# Fitting an antibody to a helical surface of a NIPSNAP protein

A helical surface that mixes acidic, basic and oily side chains poses an awkward chemical problem. A binder must cover the nonpolar patches while offering a partner to any charge it takes out of water, even when opposite charges lie side by side. The target here, a NIPSNAP domain-containing protein from Burkholderiaceae, presents such a surface to an antibody Fv. All structures and binding changes described below are a computer model's predictions, not laboratory observations.

Target sequence: MIIELRTYKLKVGALEQYVRLYREHGYALQSRALGEPLGWYTVDGGILSTVISLWRYDSHEDRAQKRANLAANQDWQAYLREVSPLFEAMNNQFLVPIQLGAEART

Starting Fv sequence: VH: QVQLVQSGAEVKKPGASVKVSCKASGYNITKYGINWMRQAPGQGLEWMGWIFGFADMITYADKFQGRVTFTLDTSISTAYMELSRLRSDDTAVYYCARDAFIKGGRSWVIEIWGQGTLVTVSS VL: DVVMTQSPLSLPVTLGQPASISCRSSQSLLNRKGKDRLHWYLQKPGQSPQLLIYLASNRASGVPDRFSGSGSGTDFTLKISRVEAEDVGVYYCMQNLEAPPTFGQGTKLEIK

Predicted structure:
Amino acid sequence: MIIELRTYKLKVGALEQYVRLYREHGYALQSRALGEPLGWYTVDGGILSTVISLWRYDSHEDRAQKRANLAANQDWQAYLREVSPLFEAMNNQFLVPIQLGAEART
Amino acid sequence: QVQLVQSGAEVKKPGASVKVSCKASGYNITKYGINWMRQAPGQGLEWMGWIFGFADMITYADKFQGRVTFTLDTSISTAYMELSRLRSDDTAVYYCARDAFIKGGRSWVIEIWGQGTLVTVSS
Amino acid sequence: DVVMTQSPLSLPVTLGQPASISCRSSQSLLNRKGKDRLHWYLQKPGQSPQLLIYLASNRASGVPDRFSGSGSGTDFTLKISRVEAEDVGVYYCMQNLEAPPTFGQGTKLEIK
Repeated sequence: MIIELRTYKLKVGALEQYVRLYREHGYALQSRALGEPLGWYTVDGGILSTVISLWRYDSHEDRAQKRANLAANQDWQAYLREVSPLFEAMNNQFLVPIQLGAEART
Repeated sequence: QVQLVQSGAEVKKPGASVKVSCKASGYNITKYGINWMRQAPGQGLEWMGWIFGFADMITYADKFQGRVTFTLDTSISTAYMELSRLRSDDTAVYYCARDAFIKGGRSWVIEIWGQGTLVTVSS
Repeated sequence: DVVMTQSPLSLPVTLGQPASISCRSSQSLLNRKGKDRLHWYLQKPGQSPQLLIYLASNRASGVPDRFSGSGSGTDFTLKISRVEAEDVGVYYCMQNLEAPPTFGQGTKLEIK
């Protein structure tokens, strides 16, 4: 199992527009292809106009297949082209869970 | 002025590789998709795939999967298409093209085309 | 893949006369917003293709109003009300509803 943390830095003043476009045109498509995100957040203090999301995949291969399916969706392609001008930067990190409790399912 | 300028014509032997460059000016190359098409002499247009730097997404048409690679060098605003293991039927004009969003239909179109690069594969 | 079939493949036309080009898709091109993701391109001799019509019926910027597109679902038509010498070239329909985007075979318009 792997976790992907995605960080999107929006242009000043663009956060509300981005969230509205994602709600209207992006969320359902992305969730259907990738599964529901573990969490989806804005930064409430410090770094302005930042969105953070967390995604779970069974493996890097699982992620690659799901992202290929999403990339083939032409509604998603239109969405990406609409929102890309709102961004300053984007990055991601891949995380591996650390087992800390007795609940070991794998 | 938004413009795509491609590298010059190439002559290659079967089995070789070719790398076509596509230099963008007048916009941020990472904010739009770059599509690659080819057109064999006297034939129609064939979509080869696309790359979208913003979304870190690349799609190759099945016919070219395993032989074609798209890359971006954002520091010089240039997209590249590399086609390996060339055959004589790869002789074509290769185009890069920028797409654009069409809000009214929630779609995209290929809007701005490079001038084309003739690749001739002959023994 | 969605197959795009154009007819005719060769279209000789007398200057000043109308021309009509048909494009048929192997499946419906309507998206969930009720728009057909069907576009028309013109490739003039020696040039790169250029966008002519988008979403079946909308003219791209700078395209003369003698060009019109119509149709829905699987059957589409491009019409030129009065052919001019500058209209010579190969016309392509293209769909991008389903991956991969696909083009028709082209219709070569020539002046008689």

HC and LC mark residues of the antibody's heavy and light chains, and residues without either label belong to the target. Numbering runs sequentially along each chain, not by an antibody scheme. Each design is made from the incumbent, the best design so far, and is judged against it.

## The CDR-L1 edge

The variant with LC R32S and LC K35Y shows essentially unchanged predicted binding. In the starting design, LC Arg32 lies near the target's own Arg32, bringing like charges together. Serine removes that pairing but finds no lasting contact, and LC position 35 makes none as either lysine or tyrosine. Elsewhere, HC Trp108 gains packing against Gln74. Relieving an apparent repulsion does not guarantee a better design, and neither edit is kept.

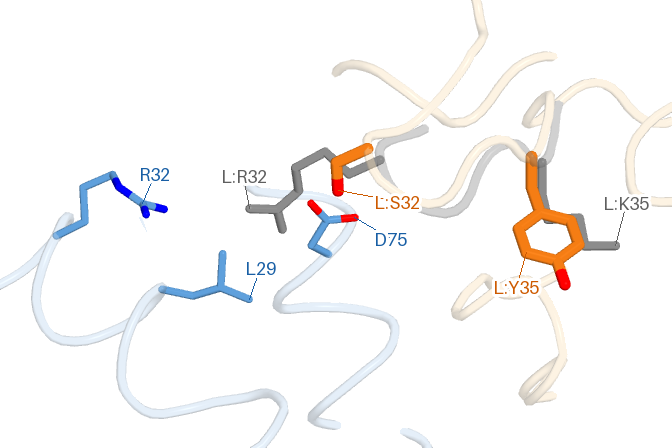
LC R32S and LC K35Y are shown with old side chains in gray, new ones in orange, and target Leu29, Arg32 and Asp75 in blue. Dashes in these pictures mark polar contacts in a single prediction; the description keeps to bonds found in a majority of the models.

## The heavy-chain loops along the helix

The binder bearing HC R106Q and HC S107M is predicted to stick to the target far worse than the incumbent. HC Arg106, in CDR-H3, forms a salt bridge with Glu82 and both packs against and hydrogen-bonds to His25, while HC Ser107 only grazes Ala78. Glutamine can hydrogen-bond but has no charge to offer Glu82, and methionine adds bulk beside the helix. Either could matter, but the model cannot place this variant reliably, so its new contacts are unknown.

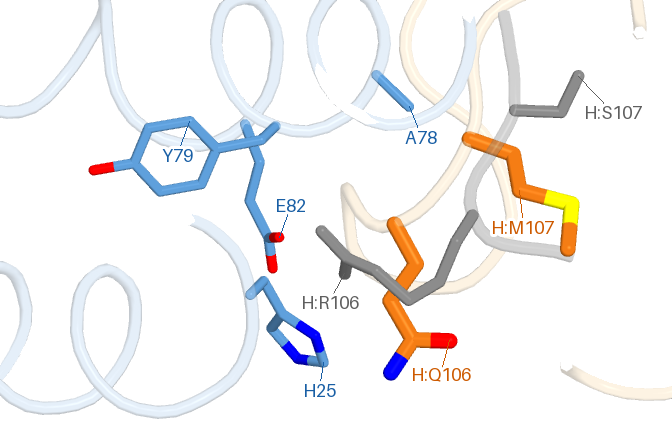
HC R106Q and HC S107M are laid onto the incumbent's pose beside target His25, Ala78, Tyr79 and Glu82.

Consider HC D99Q with HC S107M. Relative to the incumbent, the computed affinity of this binder is greatly lowered. HC Asp99, also in CDR-H3, rests against Arg81 and forms a salt bridge with it. A longer, neutral glutamine would probably leave that arginine without its countercharge, although no dependable structure confirms this. Because this design shares HC S107M with the previous one, the methionine could contribute to both losses.

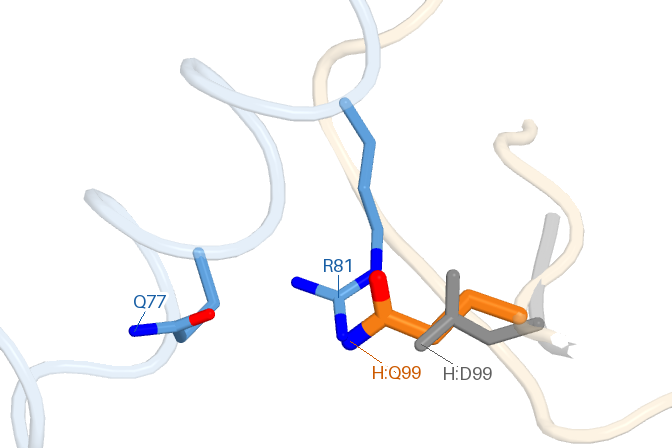
HC D99Q is laid onto the incumbent's pose near target Gln77 and Arg81.

The model says that HC F54M with HC D99K severely weakens the interface. HC Phe54, in CDR-H2, lies against Ser84 and Phe87, and methionine trades its flat ring for a flexible chain. Lysine at HC position 99 reverses the charge facing Arg81, which would be expected to turn attraction into repulsion. The variant's position on the target is uncertain, and the effects of the two edits cannot be separated.

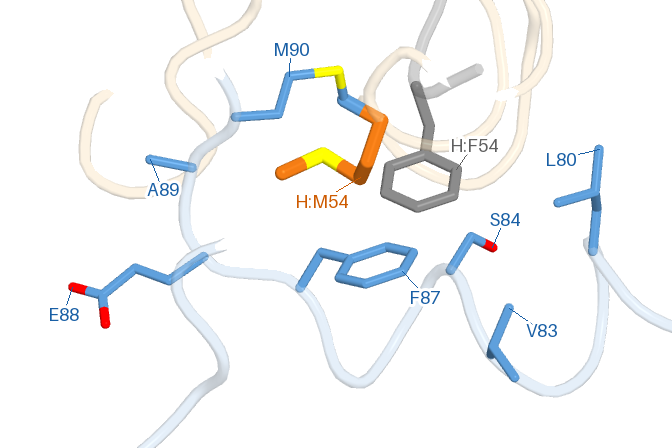
HC F54M is shown with nearby target residues, including Leu80, Ser84, Phe87 and Met90.

In the variant with HC F101I and LC R37S, predicted recognition of the target is poorer. HC Phe101 in CDR-H3 covers Ala78, Arg81 and Glu82, a reminder that charged residues also offer carbon surfaces for packing. LC Arg37 in CDR-L1 touches Asp75 and pairs with its charge. Isoleucine stays hydrophobic but lacks the broad ring, and serine cannot form a salt bridge. Without a trustworthy bound structure, the contacts do not explain why this loss is milder than the preceding ones.

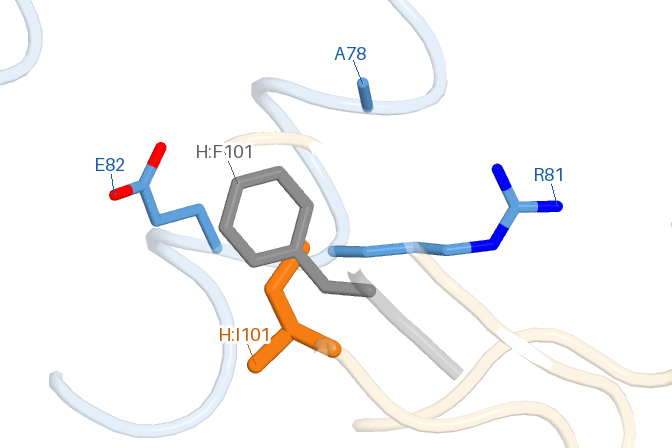
HC F101I is shown beside target Ala78, Arg81 and Glu82.

The variant with HC F52W and LC E98D shows much poorer predicted binding. HC Phe52 in CDR-H2 sits against Leu80 and Ser84, whereas LC Glu98 in CDR-L3 merely brushes Gln74. Both edits look conservative, yet the model finds no convincing way to seat this binder. The larger tryptophan may not fit, or the shorter acid may unsettle its loop. Keeping a residue's chemical class is no guarantee of keeping its fit.

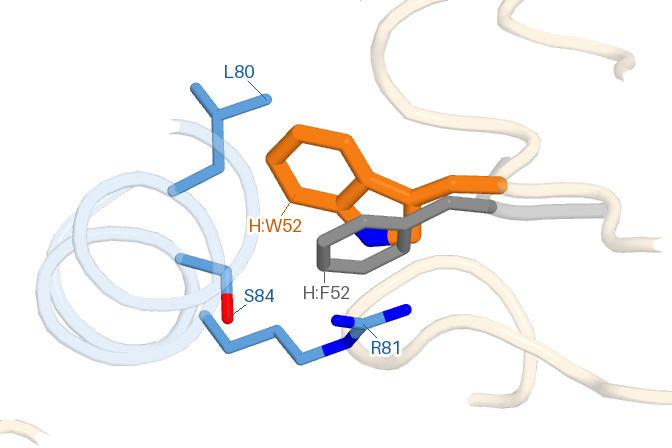
HC F52W is shown with target Leu80, Arg81 and Ser84.

The binder bearing HC F101R and HC S107I is expected to hold the target far less well than the incumbent. Arginine replaces the ring that covers Ala78, Arg81 and Glu82. It might pair with Glu82, but it would also bring positive charge close to Arg81. Isoleucine meanwhile puts a branched side chain where serine just reaches Ala78. Repulsion and crowding are both plausible, though no reliable structure is available to show either.

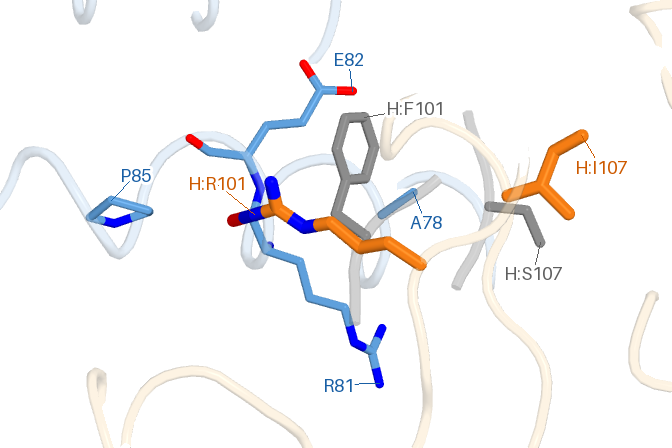
HC F101R and HC S107I are shown with target Ala78, Arg81, Glu82 and Pro85.

Consider HC R106N with HC W108Q. Modelled affinity falls far below the incumbent's. Asparagine is short and neutral, so it is unlikely to reproduce the links from HC Arg106 to His25 and Glu82. HC Trp108 hydrogen-bonds to Gln74 and lies against Arg81, and glutamine keeps hydrogen-bonding groups while giving up the aromatic face. The bound arrangement is unresolved, but CDR-H3 probably loses both charge pairing and packing. The starting design remains the incumbent.

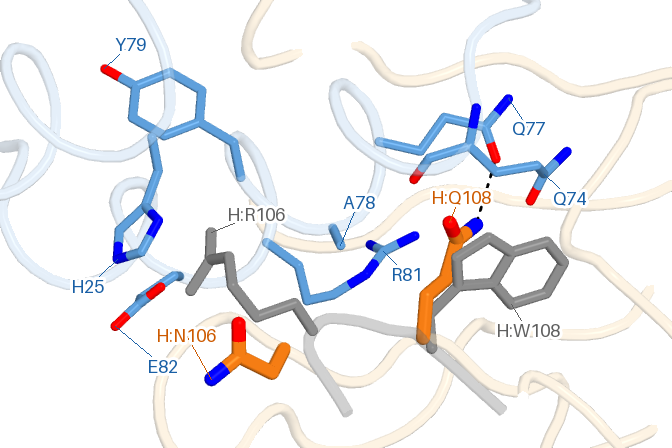
HC W108Q and HC R106N are shown with target residues including His25, Gln74, Arg81 and Glu82.

## The loops around target Gln74 and Asp75

The model says that LC R32S with LC P101F strengthens the interface. Serine again removes the positive charge near target Arg32, and this time it hydrogen-bonds to Asp75. In CDR-L3, LC Pro101 has no stable contact, but the phenylalanine replacing it packs against Gln74. HC Trp108 also gains contact with Ala78, while LC Ala99 loses contact with Ala72.

Since LC R32S brings no net gain when paired with LC K35Y, the new ring plausibly contributes, perhaps in concert with the serine. Neither edit is tested alone, however. Both are carried forward in the new incumbent.

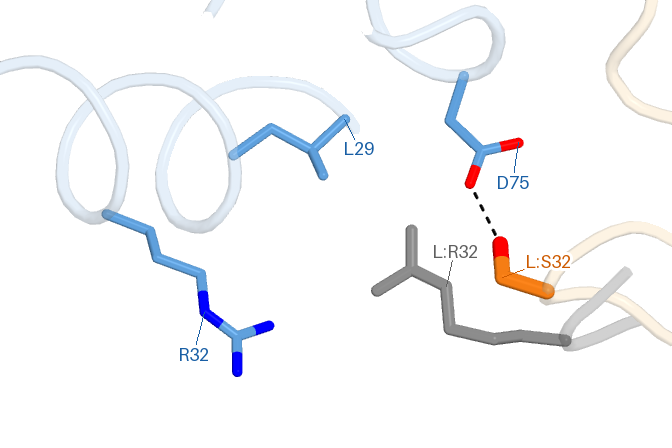
LC R32S is shown with target Leu29, Arg32 and Asp75.

In the variant with HC W108Y and HC E111A, computed recognition of the target is much poorer. The incumbent's HC Trp108 hydrogen-bonds to Gln74 and spreads across Gln77, Ala78 and Arg81. Tyrosine is also an aromatic hydrogen-bond donor, though a smaller one. HC Glu111 has no persistent target contact, but it could help shape CDR-H3 from the loop's base. The variant cannot be placed with confidence, so the contacts do not settle which edit is costly, and neither is kept.

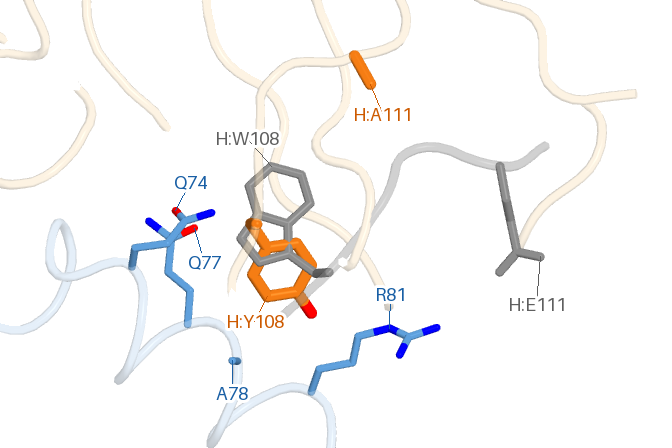
HC W108Y and HC E111A are shown with target Gln74, Gln77, Ala78 and Arg81.

The variant with LC R37Y and LC F101P shows far weaker predicted binding. In the incumbent, LC Arg37 forms a salt bridge with Asp75, and both it and LC Phe101 pack against Gln74. Neither the tyrosine nor the restored proline keeps a steady hold on the target. The losses extend to the other chain: HC Lys31 loses its hydrogen bond to the Ser84 backbone, HC Met57 its packing against Leu80, and HC Trp108 its packing against Ala78. This suggests that the light-chain contacts help seat the whole Fv.

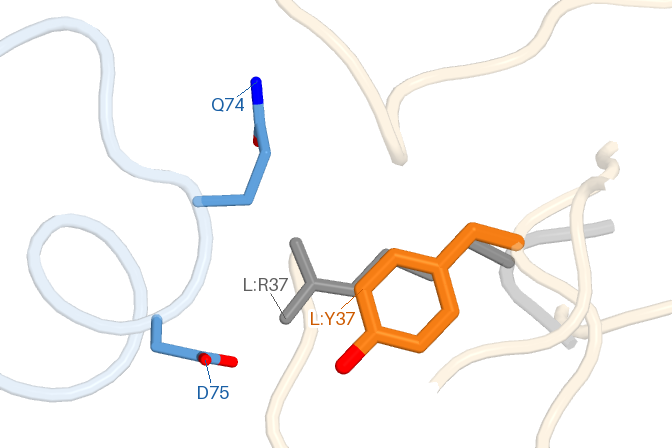
LC R37Y is shown beside target Gln74 and Asp75.

The binder bearing HC R106K and HC W108T is predicted to stick far worse than the incumbent. Lysine preserves the charge facing Glu82 but lacks arginine's flat guanidinium group, which may suit His25. Threonine is probably too small to reach Gln74 while covering Gln77, Ala78 and Arg81. No clear binding geometry emerges, and keeping the positive charge is evidently not enough when the ring is removed as well.

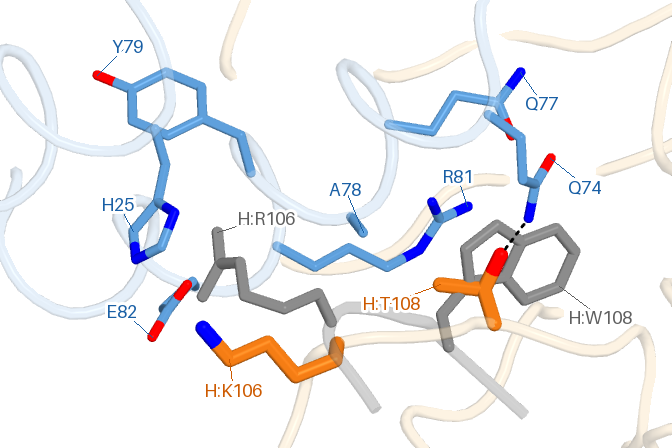
HC W108T and HC R106K are shown with target residues including His25, Gln74, Gln77, Arg81 and Glu82.

## CDR-H1 and the CDR3 loops

Consider HC K31F with HC W108S. Relative to the incumbent, predicted affinity is sharply lowered. HC Lys31 in CDR-H1 hydrogen-bonds to the backbone of Ser84 and Phe87. It also packs against Ser84 and bonds to it through its own backbone. A phenylalanine side chain cannot donate such hydrogen bonds, and serine at HC position 108 gives up the broad cover over the helix. Either loss could account for the result, but the variant's actual contacts remain undetermined.

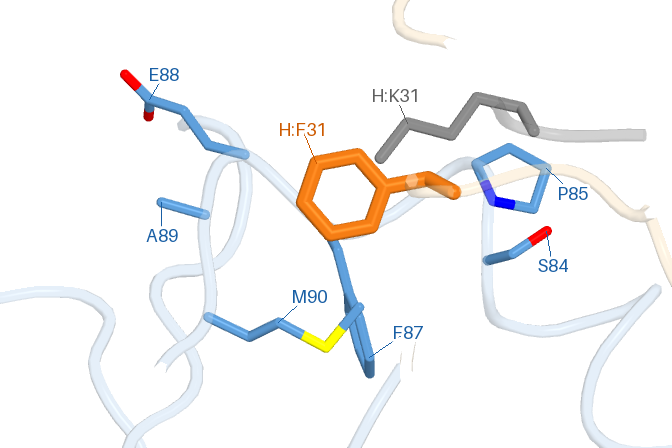
HC K31F is shown with target residues including Ser84, Pro85, Phe87 and Glu88.

The model says that HC K31Q with HC F101G greatly weakens the interface. Glutamine could still donate a hydrogen bond to the backbone at Ser84 or Phe87, but it lacks lysine's charge and reach. Glycine removes the ring over Ala78, Arg81 and Glu82 and may loosen CDR-H3. These are inferences from the old contacts, since the new complex is too uncertain to read. The incumbent stays.

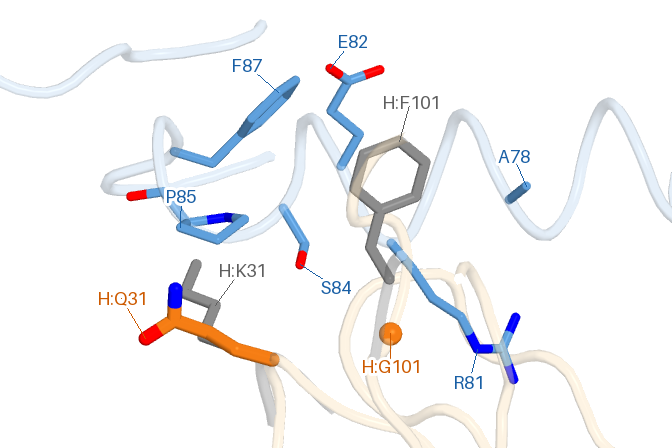
HC K31Q and HC F101G are laid onto the incumbent's pose near target Ala78, Arg81, Glu82, Ser84, Pro85 and Phe87.

In the variant with HC W108Y and LC A99F, predicted recognition of the target is better. HC Tyr108 keeps tryptophan's hydrogen bond to Gln74 and its packing against Gln77, Ala78 and Arg81. In CDR-L3, where LC Ala99 has no steady contact, phenylalanine reaches Ala72 and Gln74. The added packing is a plausible source of the gain, although no design isolates it.

Tyrosine's fit here also casts suspicion on HC E111A in the earlier pairing, unless LC Phe99 is compensating for a cost of the smaller ring. HC W108Y and LC A99F are both carried forward.

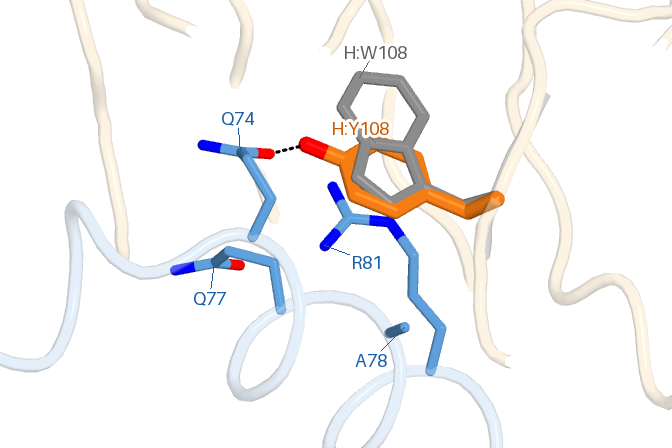
HC W108Y is shown with target Gln74, Gln77, Ala78 and Arg81.

## The whole interface

The best design overall carries LC R32S, LC A99F, LC P101F and HC W108Y. It is predicted to bind far better than the starting Fv, with moderate confidence in the modelled interface.

Final Fv sequence: VH: QVQLVQSGAEVKKPGASVKVSCKASGYNITKYGINWMRQAPGQGLEWMGWIFGFADMITYADKFQGRVTFTLDTSISTAYMELSRLRSDDTAVYYCARDAFIKGGRSYVIEIWGQGTLVTVSS VL: DVVMTQSPLSLPVTLGQPASISCRSSQSLLNSKGKDRLHWYLQKPGQSPQLLIYLASNRASGVPDRFSGSGSGTDFTLKISRVEAEDVGVYYCMQNLEFPFTFGQGTKLEIK

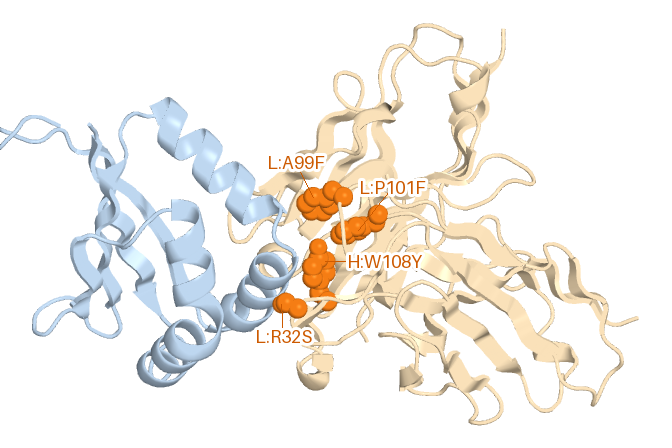
The final complex is shown with the target in pale blue, the binder in pale orange, and side chains that differ from the start as orange spheres.

## What this target wants from a binder

The predictions favor an opposite charge for each of the helix's contacted charges: LC Arg37 for Asp75, HC Asp99 for Arg81, and HC Arg106 for Glu82, with that arginine also engaging His25. They also favor retaining HC Lys31 as a donor to the backbone at Ser84 and Phe87.

Between these polar anchors, the preferred designs cover the surface with rings. HC Phe101 lies over Ala78, Arg81 and Glu82, and HC position 108 suits an aromatic side chain that can hydrogen-bond to Gln74. HC Trp50, HC Phe52, HC Phe54 and HC Met57 supply packing from Ala71 to Met90. The predicted gains accompany added light-chain contacts, with phenylalanines at LC positions 99 and 101 around Ala72 and Gln74, and a small, polar LC Ser32 beside Asp75.

Because the edits come in pairs, rules for single positions remain inferences. Taken together, the predictions argue against neutralizing or reversing the salt-bridging residues, replacing the CDR-H3 contact rings with nonaromatic side chains, or adding bulk at HC positions 52 and 107. They also counsel care with HC Glu111, which may matter despite having no steady contact with the target.